Reading a minibinder interface on leucyl/phenylalanyl-tRNA--protein transferase

A tryptophan offers its broad ring from a strand of leucyl/phenylalanyl-tRNA--protein transferase from Bacteroidota, the target of this 69-residue minibinder. All structures and binding outcomes here are computational predictions, not experimental measurements.

Target sequence, possibly one domain: MKYLTPNMPFPDVSEASEEGLLAVGGDLSTKRLLEAYKQGIFPWFSANEPILWWSPDPRFVLFPHKLKVSKIMRQVLKHHDFNITVNQDFKSVITACSKIKRNGQDDTWITKTMITAYLKLYELGFAKSVEVWQDKQLVGGLYGVDLGNGVFCGESMFATVSNASKAGFITFIKNSNYKLIDCQVYTNHLKSLGAEEIPRNEFIKYLYL

Starting binder: MTEEEARAKIAEVERLQALVNRKFGWTFPLVELVDRHPTNPKYRLTLPTGRIIGVDDALLILRYMLEHQ

Modelled complex:
């Protein structure tokens, strides 16, 4: 049975289903979240669901040296249309991510409970935000978990102006020394930037140096 | 899993989903059949996040919701 009780450790990631579901329940405490990210596990659920914990196989990742920057994006970055910062407004970034309609639906997976939990991770130094500014307006950004192990676990991004999230992502990666960017699951967006699928067991090795 | 086993699990998903709907006033999306093999069909459901799960995952989640209120 894959139900989490208080203080119960996560199952081994090899016990995840074919679709990547590992466990149901538990809590979003800082302790629980740190345990999850250290083992390649992340929460992903909507307000109407219990907490769902995932470890997909394959895992979607970006190796920073494989980052692809299109000709168009080079022009966008060269013209300095965007001012890009780190950790200046985590709350506004995660809040904006929670309001983005994906596939034209009202459902968002970033709940108020998730926002509260990740703000606490940010305050403790385990999460980061990237802000993309245009004329002092927040027009894009992303946030993720960083446990200091050389892996950045990207959670979500948003843009209200074309190319804003890509500009933030590219600038952040170029200015960082991460071994690996954890993208969790496949998206066409991150595929176009050079992300690729790797076996979960290879991804897990990066978490332990 | 056999087609008979899959159909029995789908019937149980539908039964549990009706109980969840009565208890909480919402439902999972309907069952979506995804068949990679002519003789080994897979039945999948779409979560509100858009994530696709198998029948056993759906049973696990639905039972959790009914048991843990």
């Amino acid at each position: 049975m894959k139900y989490l009780t208080p203080n119960m450790p996560f199952p081994d990631v090899s016990e995840a289903s074919e679709e990547g579901l590992l466990a149901v329940g538990g809590d979003l405490s800082t302790k629980r979240l740190l345990e999850a990210y250290k083992q390649g596990i992340f929460p992903w659920f909507s307000a109407n669901e219990p907490i769902l914990w995932w470890s997909p196989d394959p895992r979607f990742v970006l190796f920073p040296h494989k980052l692809k920057v299109s000709k168009i994006m080079r022009q966008v970055l060269k013209h300095h249309d965007f001012n890009i910062t780190v950790n200046q407004d985590f709350k506004s970034v995660i809040t904006a991510c929670s309001k983005i309609k994906r596939n034209g639906q009202d459902d968002t997976w970033i709940t108020k409970t998730m926002i509260t939990a990740y703000l606490k991770l940010y305050e403790l130094g385990f999460a980061k935000s990237v802000e993309v500014w245009q004329d002092k307006q927040l027009v894009g950004g992303l946030y993720g978990v960083d446990l200091g192990n050389g892996v950045f676990c990207g959670e979500s991004m948003f843009a209200t102006v074309s190319n804003a999230s890509k500009a933030g992502f590219i600038t952040f990666i170029k200015n960082s020394n991460y071994k690996l960017i954890d993208c969790q699951v496949y998206t066409n967006h991150l595929k176009s930037l050079g992300a690729e699928e790797i076996p979960r067991n290879e991804f897990i090795k990066y978490l332990y140096l | 899993m056999t087609e008979e086993e899959a159909r029995a699990k789908i019937a149980e998903v539908e039964r549990l989903q009706a109980l969840v709907n009565r208890k909480f006033g919402w439902t999972f999306p309907l069952v979506e059949l995804v068949d990679r093999h002519p003789t080994n069909p897979k039945y999948r459901l779409t979560l509100p996040t858009g994530r696709i799960i198998g029948v056993d995952d759906a049973l696990l989640i639905l039972r959790y919701m009914l048991e843990h209120q």

That tryptophan is target W54, and the binder's I53 rests on it. The binder's second helix lies across target Y3, L21, V24 and P50. Each variant is made from, and compared with, the best design so far.

What do I53T in the third strand and R63Y and E67D in the second helix do together?

Result: The variant ranks lower. Binder I53 packs on target W54, whereas threonine only grazes target E19. Both helix positions remain marginal to the interface, so the lost hydrophobic contact is a plausible cause, though unproven.

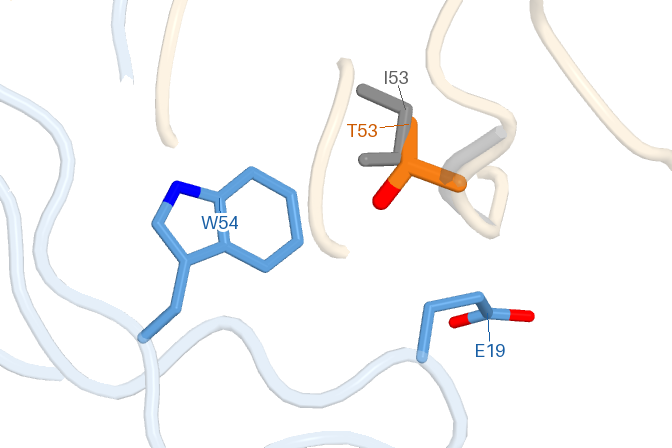
I53T near target E19 and W54, with the old side chain gray, the new one orange and target residues blue. The close-ups each come from a single predicted structure, whose polar contacts are dashed; some don't hold up in repeat predictions, and the text doesn't count them.

How does the binder take the loop substitutions L30V, H37N and P48S?

Result: It ranks about the same, and the starting design stays. Binder positions 30 and 37 make no lasting target contact. Position 48 trades packing on target E49 for a hydrogen bond to target S46, perhaps an even exchange.

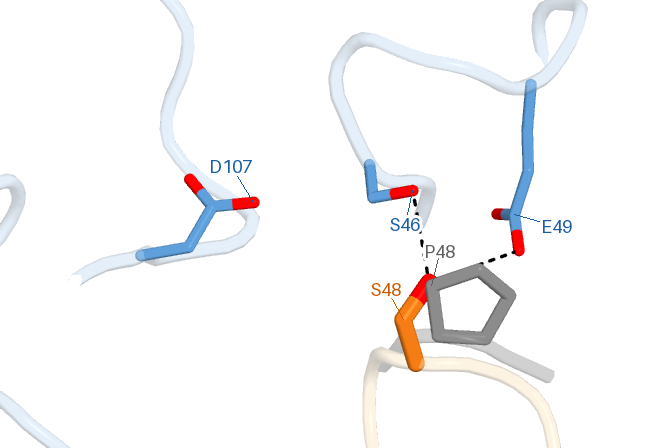
P48S with target S46, E49 and D107.

What happens when R51S shortens a loop side chain?

Result: The variant is expected to be a weaker binder. The arginine packs on target W44 and W54 and hydrogen-bonds to the backbone of target E19. Serine keeps only the W54 contact, suggesting that reach matters here.

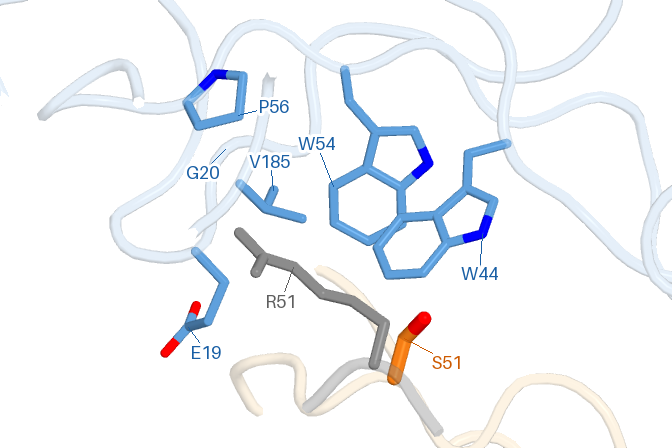
R51S with target E19, W44 and W54.

Does L19E, in the first helix, make a difference?

Result: The ranking is essentially unchanged, and the substitution is set aside. Neither side chain has steady contact with the target.

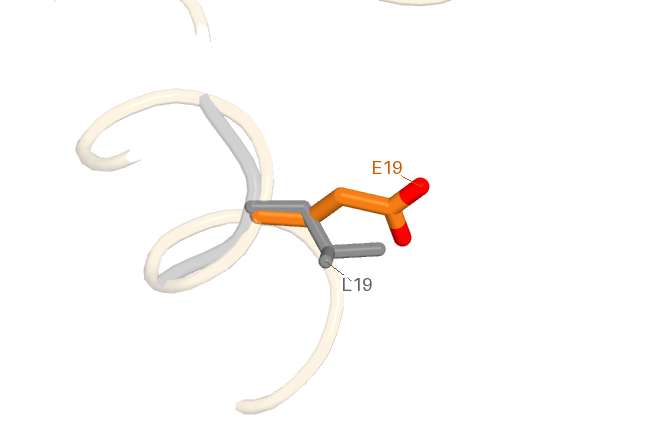
L19E, with no target residue close enough to draw.

What if I53R puts a charge in the third strand?

Result: The variant is far less likely to bind, by the model. No reliable pose emerges, so its contacts are unknown. A long, charged side chain may fit poorly where isoleucine meets target W54.

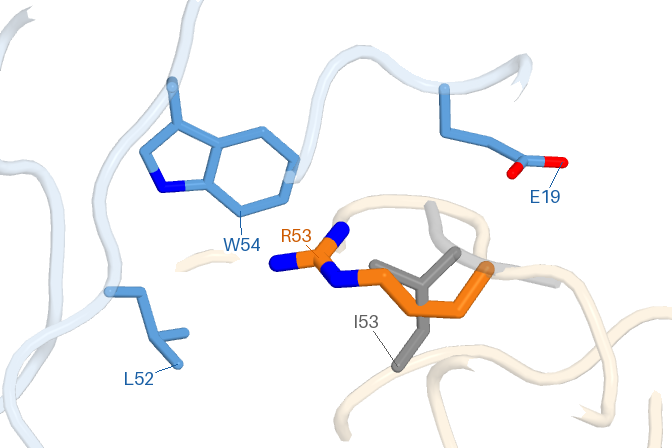
I53R with target E19, L52 and W54.

How does L19E fare alongside W26F in a loop and R44L in the second strand?

Result: This is a better predicted binder, and all three substitutions carry forward. Binder F26 packs on target N48 as tryptophan did, while L44 replaces a salt bridge to target E19 with packing. Binder R51 gains contacts with target F45, S46 and E49. Since L19E changes little alone, the other two are likelier contributors, but cannot be separated.

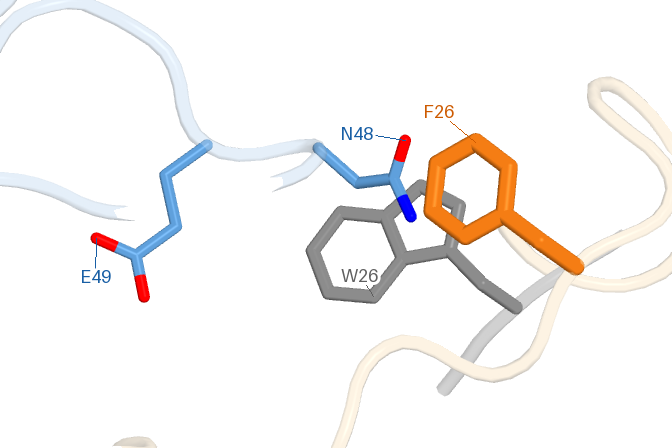
W26F with target N48 and E49.

What does E67G do in the second helix?

Result: The ranking holds about level, so the glutamate stays. It only brushes target Y3. Glycine loses that touch, and binder H68 also leaves Y3, apparently at little cost.

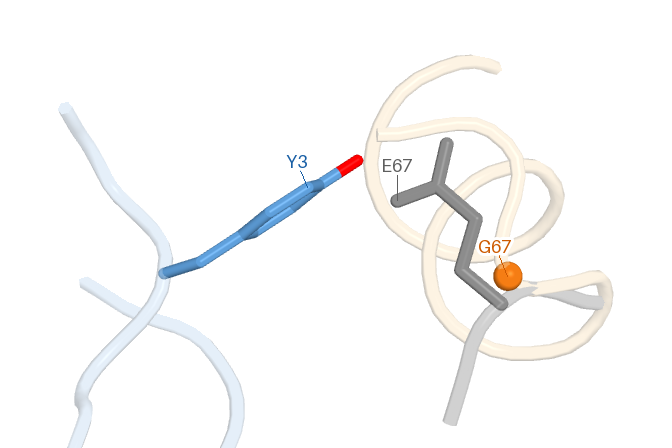
E67G with target Y3.

What follows from Y64L in the same helix?

Result: The variant ranks far lower. The tyrosine spans target Y3, V24, G25 and P50 and makes a backbone hydrogen bond with Y3. Leucine retains only packing on Y3, so hydrophobicity alone seems unable to replace the broad ring.

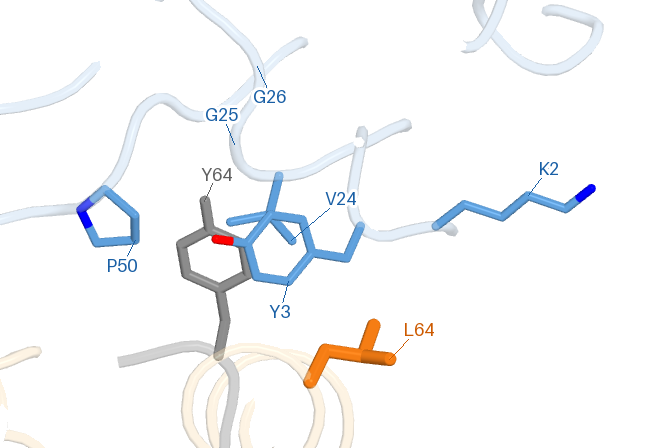
Y64L with target Y3, V24, G25 and P50.

What about L44R, restoring the strand's arginine, with L47V in a loop and E67Q in the helix?

Result: The variant is expected to be a stronger binder and becomes the best design so far. Binder V47 makes a backbone hydrogen bond with target S46, where leucine only skimmed target E49 and L52. Binder R44 has no steady contact and Q67 stays peripheral. Elsewhere, binder N40, K42 and L45 gain contacts with target E18, E19 and W54, respectively. No one substitution can claim the credit.

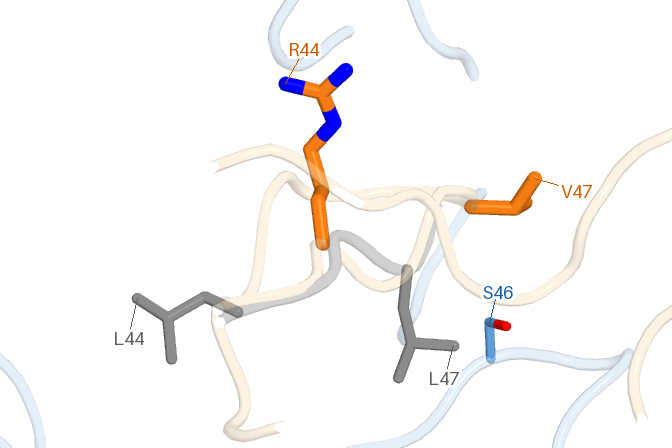
L47V and L44R with target S46, the old binder laid onto the new pose.

How does a different ring, Y64H, compare?

Result: It makes a much poorer predicted binder. Histidine keeps most of tyrosine's contacts but misses target G25, and binder R51 loses its bonds to target W44 and E49. The smaller, more polar ring may cover this patch less well.

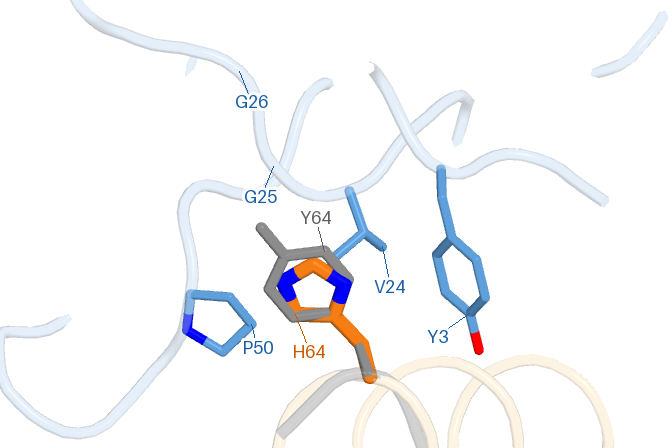
Y64H with target Y3, V24, G25 and P50.

What do L45H and I53V in the strands do with L60Y in the second helix?

Result: The variant ranks far lower. Binder H45 loses leucine's packing on target W54, although V53 keeps its own. Binder Y60 adds packing on target K2 and hydrogen bonds to the target's backbone, while binder N40 and K42 lose bonds to target E18 and E19. Any of the three could be responsible.

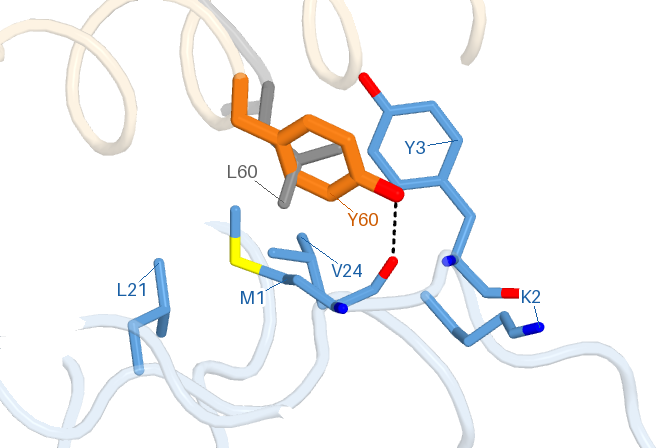
L60Y with target M1, K2, Y3 and V24.

What comes of adding charges with L30K and V47K in loops and M65D in the second helix?

Result: The variant is much less likely to bind, by the model. Binder K30 swaps packing on target N48 for a hydrogen bond to its backbone, K47 loses the bond with target S46, and D65 hardly reaches target P50. Proline's nonpolar ring probably suits methionine better than aspartate, but the effects are entangled.

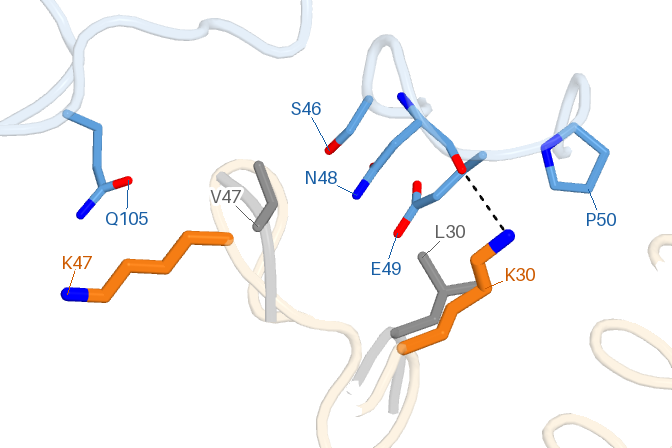
V47K and L30K with target S46, N48 and Q105.

How does L60Y fare with N40H in a loop and I52M in the third strand?

Result: This is expected to be a far weaker binder. Binder H40 loses asparagine's hydrogen bond to target E18, and position 52 remains at the fringe. Binder Y60 again adds contacts around target M1, K2 and Y3. Both variants carrying it fall sharply, which casts suspicion on it without isolating it.

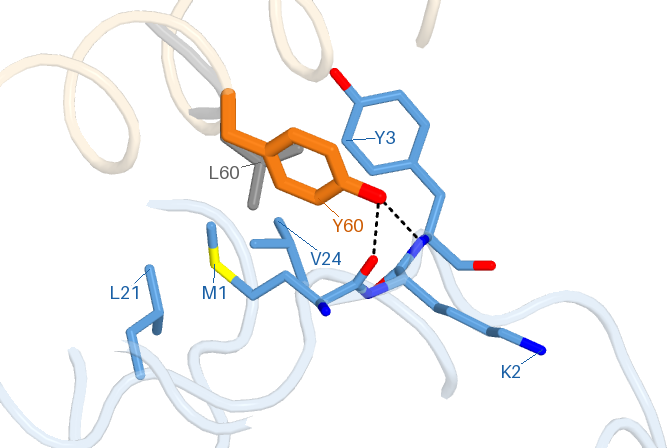
L60Y with target M1, K2, Y3 and V24.

What is the effect of F26M and P48L in loops with K42L in the second strand?

Result: The variant ranks lower. Binder M26 leaves target N48, L42 cannot form lysine's salt bridges with target E18 and E19, and L48 keeps target S46 but loses target W109. Each loss could contribute.

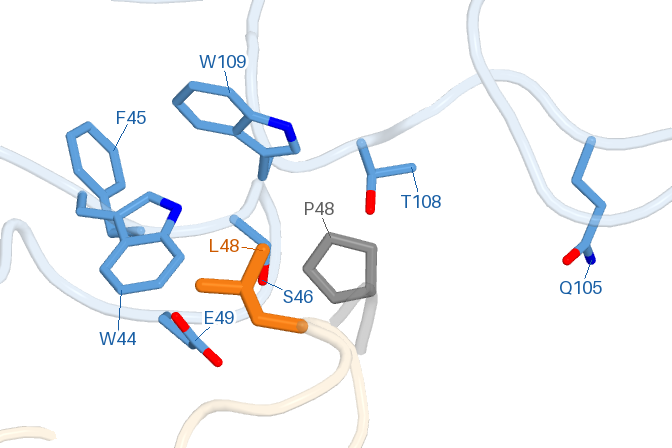
P48L with target S46 and W109.

What happens with I53F in the third strand plus D57I and L60M in the second helix?

Result: The variant is a far poorer predicted binder, with no dependable pose to inspect. The replaced residues all touch the target: binder I53 at target W54, D57 through a hydrogen bond to target S17, and L60 at target M1, Y3 and V24. Which change matters most is unknown.

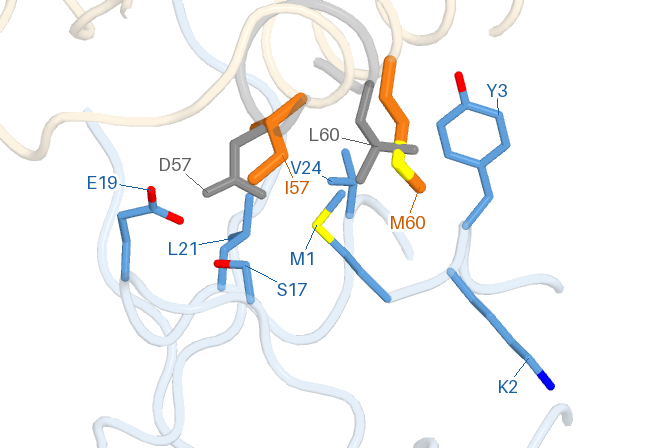
L60M and D57I with target M1, Y3, S17 and V24.

What if V47G removes a loop side chain altogether?

Result: The variant ranks higher and is kept. Glycine gives up the backbone hydrogen bond with target S46, but binder T49 now packs on target W44 and F45. Binder R51 exchanges its bonds to target W44 and E49 for one to the backbone of target E19. A smaller, more flexible residue may let the loop settle.

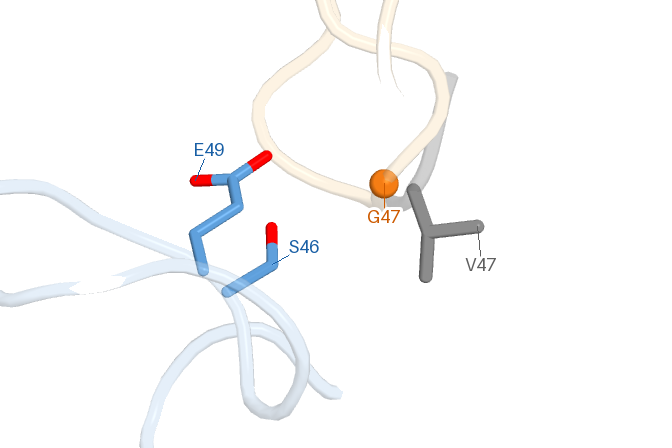
V47G with target S46 and E49.

This is the best design overall. It carries L19E, W26F, L47G and E67Q, has a confidently modelled interface, and ranks far above the start.

Final binder: MTEEEARAKIAEVERLQAEVNRKFGFTFPLVELVDRHPTNPKYRLTGPTGRIIGVDDALLILRYMLQHQ

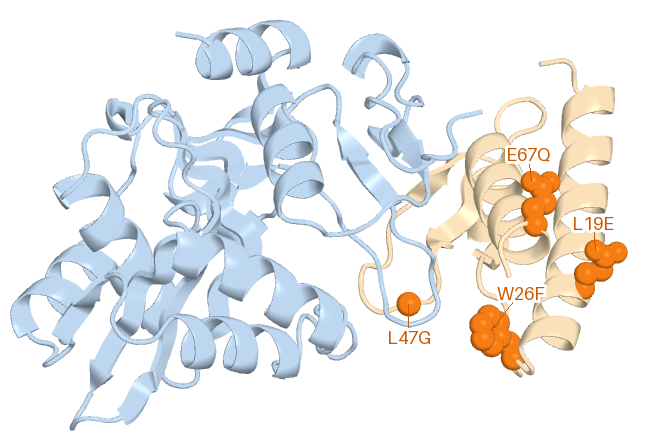
The final complex, target pale blue and binder pale orange, with side chains that differ from the start as orange spheres.

What does this target want from a binder? The predictions most clearly favor tyrosine at binder position 64, covering target Y3, V24, G25 and P50; isoleucine at 53, against target W54; a long arginine at 51, reaching target W44 and the backbone of target E19; and glycine over valine at 47.

With less certainty, since these changed only in groups, they favor hydrophobic L45, L60 and M65 on the binder, F26 beside target N48, P48 beside target W109, and polar N40, K42 and D57 facing target S17, E18 and E19. Binder positions 19 and 67 appear tolerant.

The predictions argue against shrinking binder Y64 or R51, placing arginine at 53 and, tentatively, putting tyrosine at 60 or aspartate at 65.